The target was a DinB-like domain-containing protein from Streptomyces.

Target sequence: MNDPTATVTERSAEQLLRLEELVGILTDAQYVHRPRDASGIAPHVRHCVDHYSAILAGADSGTVDYDRRTRGGVLERDRGAALARLANVRTRVSTMPPRALGYPVEVLTVVGADGAVARTRSTVGRELLFVSHHAVHHLAMIAPIARSLGVPVPPDFGYAPATLAAGAGPAPA

Starting nanobody, numbered sequentially along the chain: QLQLVESGGGLVQAGGSMRLSCAASRNVVGGAMGWHRQAPGKQRELVAKIRDGITNYADSVKGRFTISRDNTKNTVYLQMNSLKVEDTAVYYCAAGLVLYNKTYWGQGTQVTVSS

Predicted complex (target, then binder):
């Protein structure tokens, strides 16, 4: 594969599948578990879903709004709903035509605590890369929570691809 | 550790039906599950797999075998109809998890189709 934007699509789908499989091996109680003084797994999964959903909607509409949030939604309360949504998002990412990655989009971003919004130009492919990189943060937060619950999480879960390529990730097993 | 336990095999006459079950020791809802088989002296081959309700079948079993999954019981089933002598094999349950980069296998259950 010599097209870097096609590689981002493949990597995003793999990232989503790994997250989907992790959520699948949790119990319902583990998924909604709330550690003291920290977010649980479910809010991090919702953040990943929201960002991927925003770029998928933006690919259709021409506008990406990452700051549109669904409050207290089913994704944080119901592991089955989260699994269904992850599978849906993964399928839509994995079936995205390569030409769509070049489609222009306008990105709306809150840039101040006063709620000020910036509008910038980008492409679907560039934003998919951003979303996949942003998701790494949430995977890195999920990993220790899941391990504290006794879930076997691979050592490389939650590491950025560039970190793994440079050999700065966890020691190989 | 993920463990897979098959059941439901045995002896059946050609033209008959049989249902195999495979129970997983924990949730694998996001992963793929399926069945492979190995006849004596042959390589193990895919029979059927399922992920997210999407099924895939070997050509030799299409229309005769049906894979299904009950996520509340962590169980996958293989309904085998119109069985042929050629279906005689050890049937293995498999679960594939990209998360672990690993395929998990059951111990296998013998299916023997007599003419």
């Amino acid at each position: 594969m010599n097209d870097p934007t096609a590689t981002v699509t493949e990597r995003s789908a793999e990232q989503l599948l790994r997250l989907e499989e992790l959520v699948g091996i949790l119990t319902d109680a583990q998924y909604v578990h709330r550690p003291r003084d920290a977010s649980g797994i479910a809010p991090h999964v919702r953040h990943c879903v929201d960002h991927y959903s925003a770029i998928l909607a933006g690919a259709d509409s021409g506008t990406v709004d990452y700051d549109r949030r669904t409050r207290g939604g089913v994704l944080e309360r119901d592991r089955g709903a989260a699994l269904a949504r992850l599978a849906n998002v993964r399928t839509r990412v994995s079936t995205m035509p390569p030409r769509a990655l070049g489609y222009p989009v306008e990105v709306l971003t809150v840039v101040g605590a006063d709620g000020a919004v910036a509008r910038t130009r980008s492409t679907v492919g560039r934003e998919l890369l951003f979303v996949s990189h942003h998701a790494v943060h949430h995977l890195a937060m999920i990993a220790p929570i899941a391990r504290s619950l006794g879930v076997p999480v691979p050592p490389d879960f939650g590491y950025a691809p560039a970190t793994l390529a440079a050999g700065a990730g966890p020691a190989p097993a | 550790q993920l463990q897979l336990v098959e059941s439901g095999g045995g002896l059946v006459q050609a033209g008959g039906s049989m249902r195999l079950s495979c129970a997983a020791s924990r949730n694998v809802v996001g992963g793929a599950m399926g069945w492979h088989r190995q006849a004596p002296g042959k390589q193990r081959e895919l029979v059927a797999k399922i992920r997210d309700g999407i099924t895939n079948y070997a050509d030799s079993v299409k229309g005769r075998f049906t894979i299904s999954r009950d996520n509340t019981k962590n169980t996958v089933y293989l309904q085998m109809n119109s069985l042929k002598v050629e279906d005689t094999a050890v049937y293995y349950c498999a679960a594939g998890l990209v998360l672990y980069n690993k395929t998990y296998w059951g111990q296998g259950t013998q299916v023997t189709v007599s003419s």

All structures and binding changes were computed, not measured, and reflect how a structure prediction model rated each variant's interface.

## Mutant 1: Leu99 to Val

Replacing Leu99 with Val in the binder's CDR3 ranked lower than the starting design, which remained the parent. Leu99 had nestled against target Arg18, Glu21, Leu22, Pro154 and Phe157, with backbone hydrogen bonds to Arg18 and Glu21. The mutant could not be placed reliably on the target. Valine is shorter and probably could not span this patch between helix and loop.

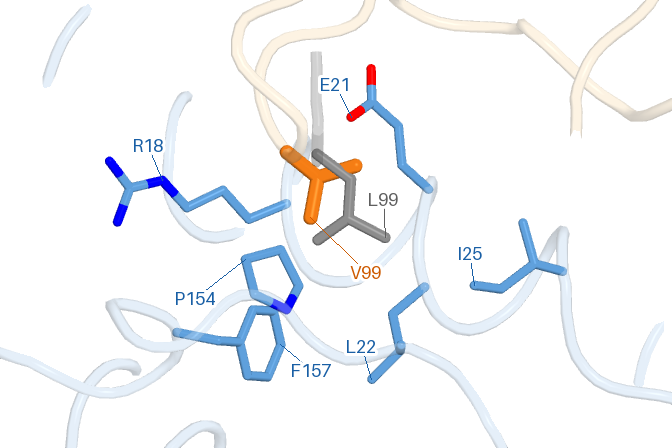
Leu99 to Val, with the old side chain in gray, the new one in orange, and target residues including Leu22, Pro154 and Phe157 in blue. These views use one predicted model apiece and draw its polar contacts as dashes; only those that persist from model to model count as bonds in the text.

## Mutant 2: Asn27 to Arg, Leu99 to Ser

Changing Asn27 to Arg in CDR1 together with Leu99 to Ser was computed to be unfavorable. Asn27 had only grazed target Gly24, Ile25 and Arg79, whereas Leu99 had been well packed. No dependable binding mode emerged. A small polar serine would plausibly leave the leucine's hydrophobic site unfilled, although the arginine may also have contributed.

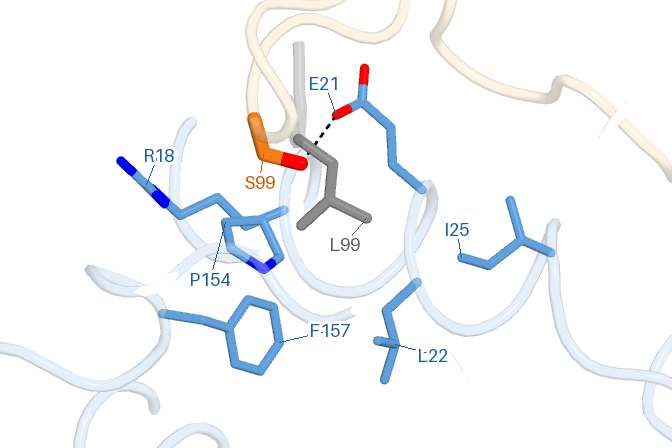
Leu99 to Ser, with target Arg18, Glu21, Leu22, Ile25, Pro154 and Phe157.

## Mutant 3: Arg26 to His

With Arg26 changed to His in CDR1, the design ranked higher and became the parent. The arginine had merely brushed target Pro152, while the histidine rested against target Ile25. Elsewhere, binder Gly30 gained a backbone hydrogen bond to target Glu20, and binder Asp52 no longer lay near that residue's like charge. A compact ring may have suited the helix surface better than a long, charged chain.

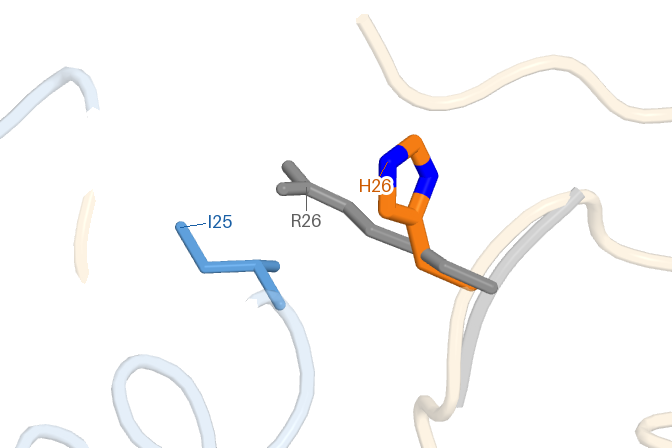
Arg26 to His beside target Ile25, with the old binder superimposed on the new pose.

## Mutant 4: Val28 to Ile, Val98 to Leu

The pair Val28 to Ile in CDR1 and Val98 to Leu in CDR3 was computed to be favorable, and both were carried forward. Neither residue at position 28 touched the target consistently. Leu98 kept the valine's packing against target Leu17 and Arg18 and its backbone hydrogen bond to Glu21, and also reached Glu14. The extra reach could have helped, but this mutant alone could not separate the replacements.

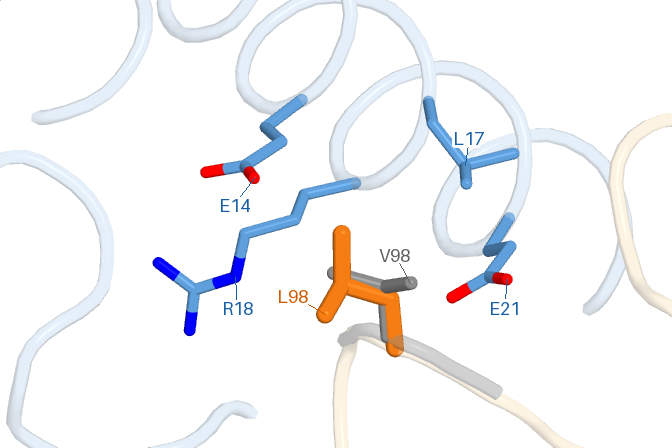
Val98 to Leu, with target Glu14, Leu17, Arg18 and Glu21.

## Mutant 5: Leu98 to Val

Returning Leu98 to Val left the ranking essentially unchanged, and the parent kept leucine. Valine held on to target Leu17 and the backbone hydrogen bond to Glu21, but lost the packing against Glu14 and Arg18. Those contacts therefore seemed to matter little. This hinted that Ile28 had contributed to the previous gain, though no direct contact explained how.

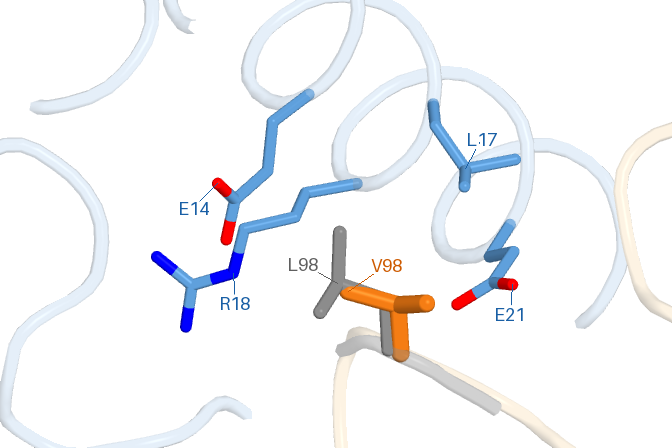
Leu98 to Val, beside target Glu14, Leu17, Arg18 and Glu21.

## Mutant 6: Asp52 to Ser, Tyr100 to Ser

Combining Asp52 to Ser in CDR2 with Tyr100 to Ser in CDR3 ranked far lower than the parent. Asp52 had formed a salt bridge with target Arg90. Tyr100 had lain against target Ile25, Pro152 and Pro154 and hydrogen-bonded to the Pro152 backbone. The mutant's placement was uncertain. Serine supplies neither a charge nor a broad ring, and either loss might have been responsible.

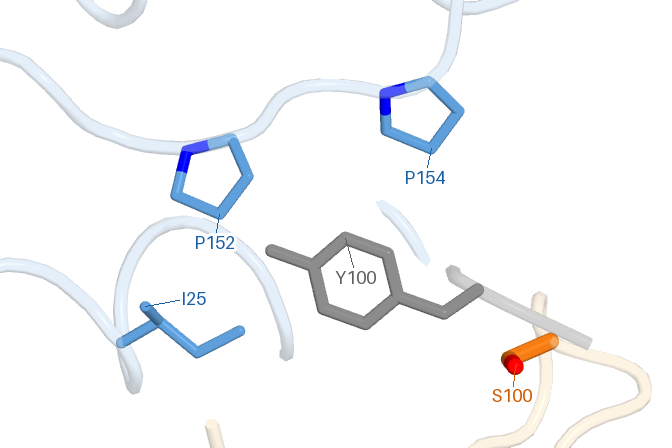
Tyr100 to Ser near target Ile25, Pro152 and Pro154, with the mutant overlaid on the parent's pose.

## Mutant 7: His26 to Arg

Reverting His26 to Arg was computed to be unfavorable. The histidine's packing against target Ile25 dwindled to a glancing touch, and binder Asp52 again approached the negative charge of target Glu20. Binder Asn27 gained a hydrogen bond to the backbone of target Gly24 and gave up its place against target Leu83 to binder Val29. These new contacts apparently did not compensate, in agreement with mutant 3.

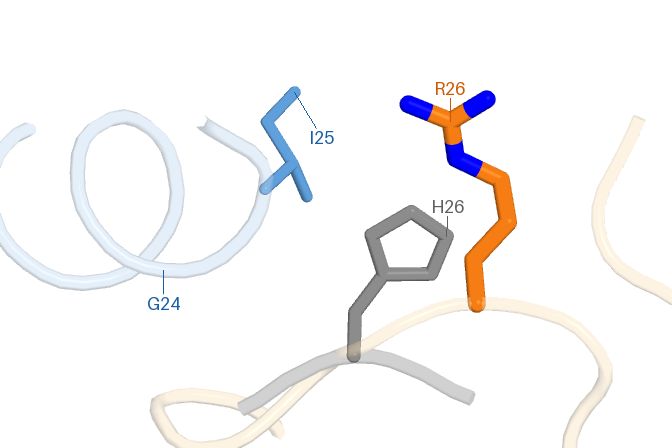
His26 to Arg, with target Gly24 and Ile25.

## Mutant 8: Asn27 to Ser, Leu99 to His

A mutant carrying Asn27 to Ser and Leu99 to His ranked much lower. In the parent, Asn27 leaned on target Leu83, and Leu99 sat among target Glu21, Leu22, Pro154 and Phe157 with a backbone hydrogen bond to Glu21. The prediction gave no trustworthy arrangement for the mutant. Histidine's polar ring probably fitted the largely nonpolar site poorly, but its effect was not isolated from that of Ser27.

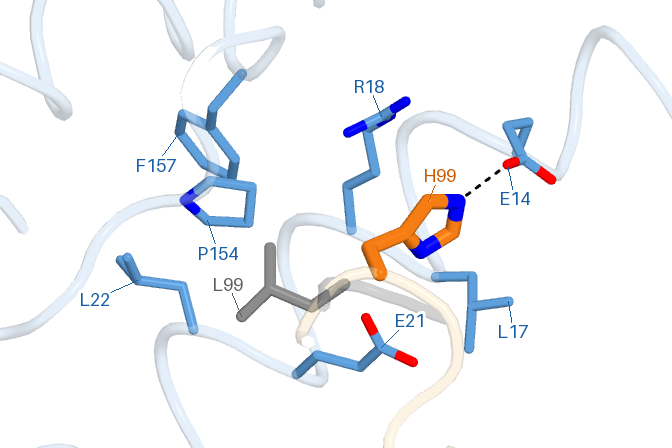
Leu99 to His, with target residues including Glu21, Leu22, Pro154 and Phe157.

## Mutant 9: Leu97 to Ile

The CDR3 replacement Leu97 to Ile was computed to be strongly unfavorable. Leu97 had packed against target Glu21, and with isoleucine the complex could not be modelled with confidence. That modest contact hardly explained so large a drop. Isoleucine has the same size as leucine but branches next to the backbone, so it may have disturbed the loop shape that presented binder residues 98 to 100.

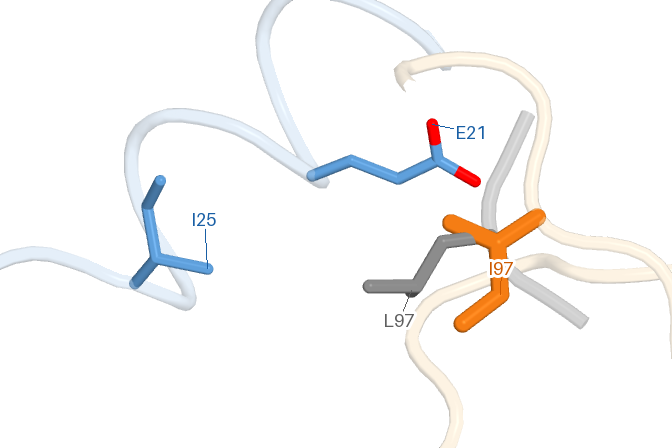
Leu97 to Ile, with target Glu21 and Ile25.

## Mutant 10: Asp52 to Arg

Switching Asp52 to Arg sent the design far lower in the ranking. The aspartate had paired with target Arg90, and no reliable pose was found once its charge was reversed. The likely reason was that an attraction had become a repulsion, with the added bulk of arginine perhaps making matters worse.

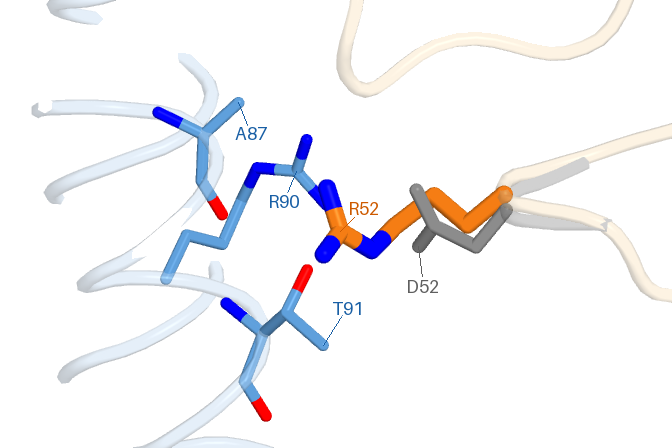
Asp52 to Arg near target Ala87, Arg90 and Thr91, with the mutant overlaid on the parent's pose.

## Mutant 11: Tyr100 to Leu

Tyr100 to Leu was computed to be highly unfavorable. Tyrosine had covered target Ile25, Pro152 and Pro154 while hydrogen-bonding to the Pro152 backbone, and the leucine mutant had no well-defined position on the target. Hydrophobic character alone seemed insufficient here, since leucine lacks both the hydroxyl and the flat aromatic face that packs well against prolines.

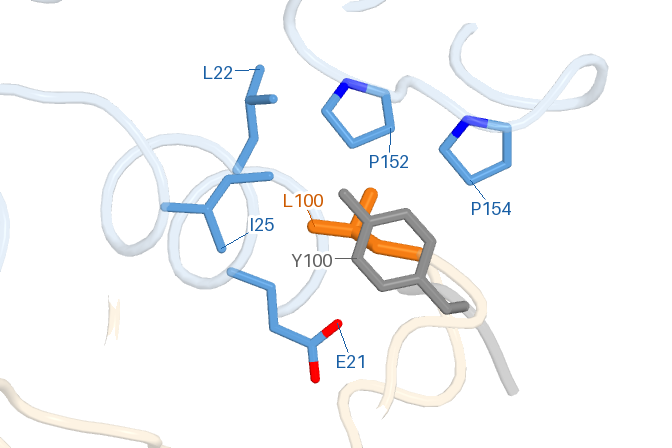
Tyr100 to Leu, with target Glu21, Leu22, Ile25, Pro152 and Pro154.

## Mutant 12: Gly31 to Ser

Changing Gly31 to Ser in CDR1 ranked far higher, and this mutant became the parent. Glycine had made only marginal contact with target Leu17 and Glu21, whereas serine formed a hydrogen bond to Glu21. A small hydroxyl group is a good partner for a carboxylate, and the bond tied CDR1 to a residue already held by CDR3. Replacing a flexible glycine may also have steadied the loop.

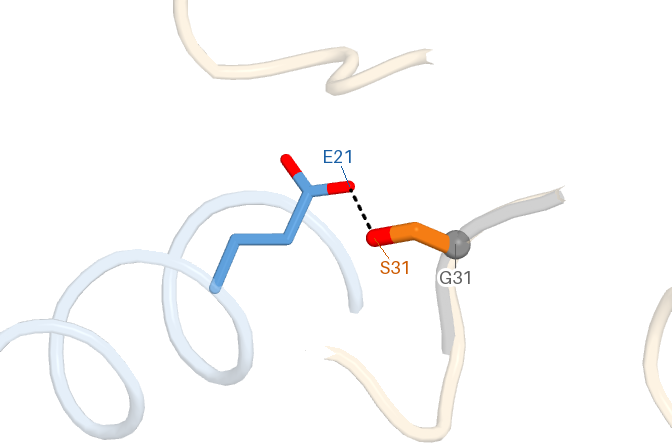
Gly31 to Ser, with target Glu21.

## Mutant 13: Arg51 to Ile, Leu98 to Arg

Together, Arg51 to Ile in CDR2 and Leu98 to Arg ranked lower than the new parent. Ile51 removed a like charge near target Arg90 but made no lasting contact of its own. Arg98 formed a salt bridge with target Glu14 and backbone hydrogen bonds to Arg18 and Glu21. It still packed against Glu14 and Leu17, though no longer against Arg18. The charge pairing looked better, so the contacts did not readily explain the decline, and neither replacement could be singled out.

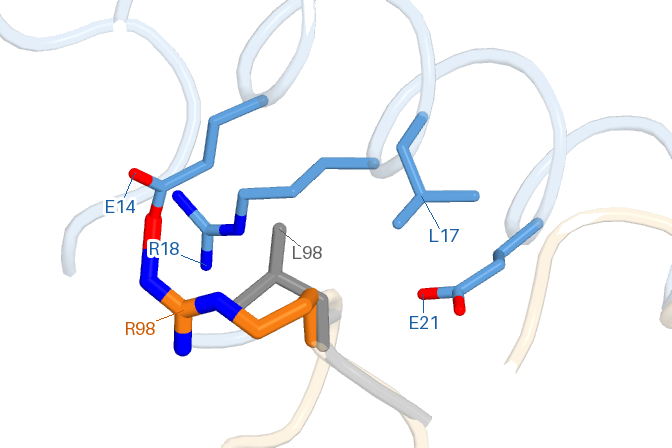
Leu98 to Arg, with target Glu14, Leu17, Arg18 and Glu21.

## Mutant 14: Asp52 to Ser

On its own, Asp52 to Ser was computed to be unfavorable. The salt bridge with target Arg90 became a hydrogen bond, presumably a weaker substitute. Removing the charge cost less than reversing it had in mutant 10, as would be expected opposite an arginine, although the two mutants came from different parents.

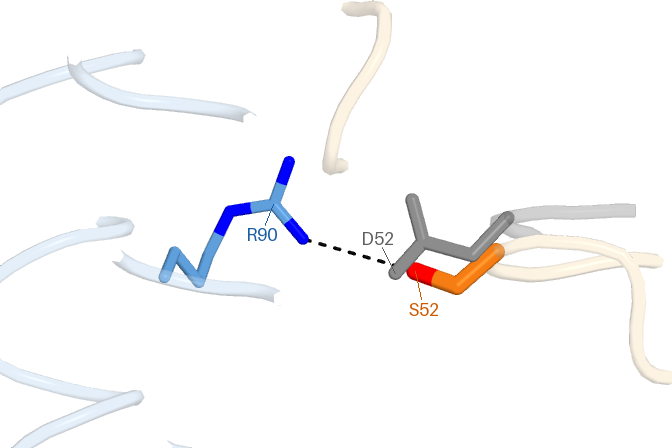
Asp52 to Ser, with target Arg90.

## Mutant 15: Tyr100 to Arg

The design ranked much lower when Tyr100 was changed to Arg. In this parent, tyrosine lay against target Pro152 and Pro154 and hydrogen-bonded to the Pro152 backbone. The mutant's contacts were too uncertain to read. Arginine can donate hydrogen bonds, but its flexible, charged chain was probably a poor stand-in for a rigid ring against the prolines.

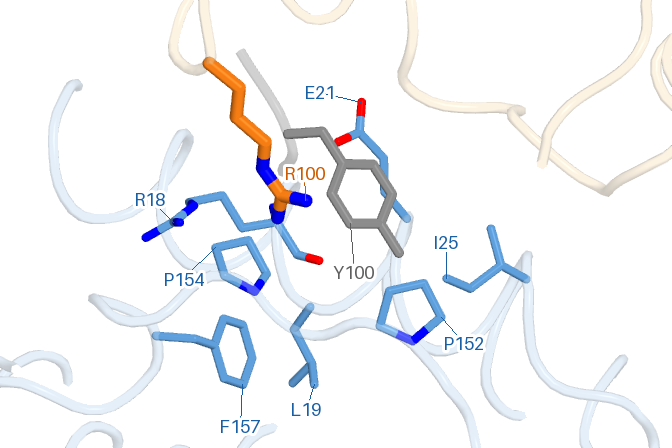
Tyr100 to Arg near target residues including Ile25, Pro152 and Pro154, with the mutant overlaid on the parent's pose.

## Mutant 16: His26 to Arg, Leu98 to Arg

Pairing His26 to Arg with Leu98 to Arg was computed to be very unfavorable. Arg26 packed against target Ile25, as histidine had. Arg98 kept the contact with target Leu17 and the backbone hydrogen bond to Glu21, while trading packing on Glu14 and Arg18 for a salt bridge and a backbone hydrogen bond, respectively. These contacts did not account for the large drop. Arg26 had already ranked lower alone, but the share due to Arg98 remained unknown.

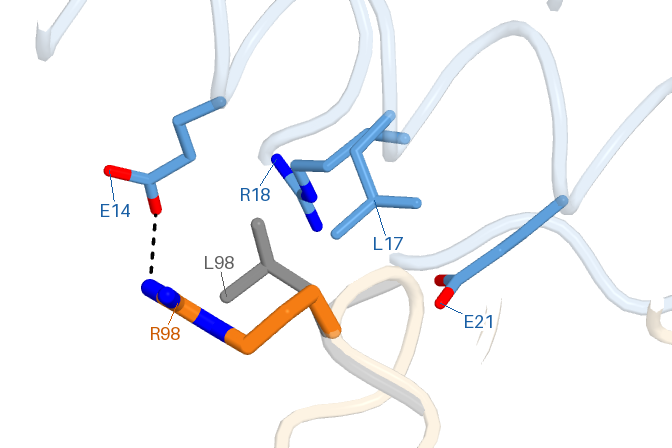
Leu98 to Arg, beside target Glu14, Leu17, Arg18 and Glu21.

## Mutant 17: Tyr100 to Lys

Replacing Tyr100 with Lys ranked far lower than the parent. The tyrosine had supplied packing against target Pro152 and Pro154 and a hydrogen bond to the Pro152 backbone, and no convincing complex was predicted without it. As with leucine and arginine, the result suggested that this site favored tyrosine's ring, its hydroxyl or both.

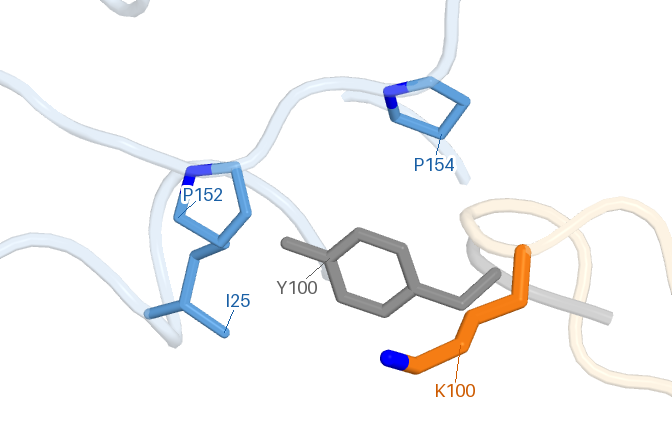
Tyr100 to Lys, with target Ile25, Pro152 and Pro154.

## The final design and what the predictions favored

The best design was mutant 12, which carried Arg26 to His, Val28 to Ile, Gly31 to Ser and Val98 to Leu. It ranked far higher than the start, and its interface was predicted with confidence.

Final sequence: QLQLVESGGGLVQAGGSMRLSCAASHNIVGSAMGWHRQAPGKQRELVAKIRDGITNYADSVKGRFTISRDNTKNTVYLQMNSLKVEDTAVYYCAAGLLLYNKTYWGQGTQVTVSS

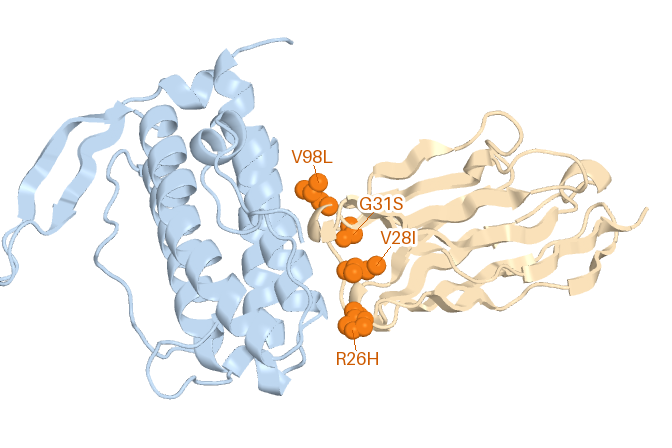
The whole final complex, with the target in pale blue, the binder in pale orange and the side chains that differ from the start as orange spheres.

The predictions favored a binder that gathered CDR3 and CDR1 around target Glu21. In CDR3, they preferred Leu97 against that glutamate, Leu99 in the nonpolar patch of target Leu22, Pro154 and Phe157, and Tyr100 against target Pro152 and Pro154. Binder position 98 accepted either leucine or valine over target Leu17.

In CDR1, they favored a small hydrogen-bond donor, Ser31, facing target Glu21, and the compact ring of His26 on target Ile25. Ile28 may have helped indirectly. In CDR2, they preferred the negative charge of Asp52 opposite target Arg90.

The changes to avoid, by these predictions, were isoleucine at binder position 97, valine at 99, nonaromatic residues at 100, arginine at 26, and loss or reversal of the charge at 52. Polar residues at 99 and arginine at 98 appeared only in double mutants, so the evidence against them was less direct, but all of those mutants ranked lower, even when they gained a salt bridge.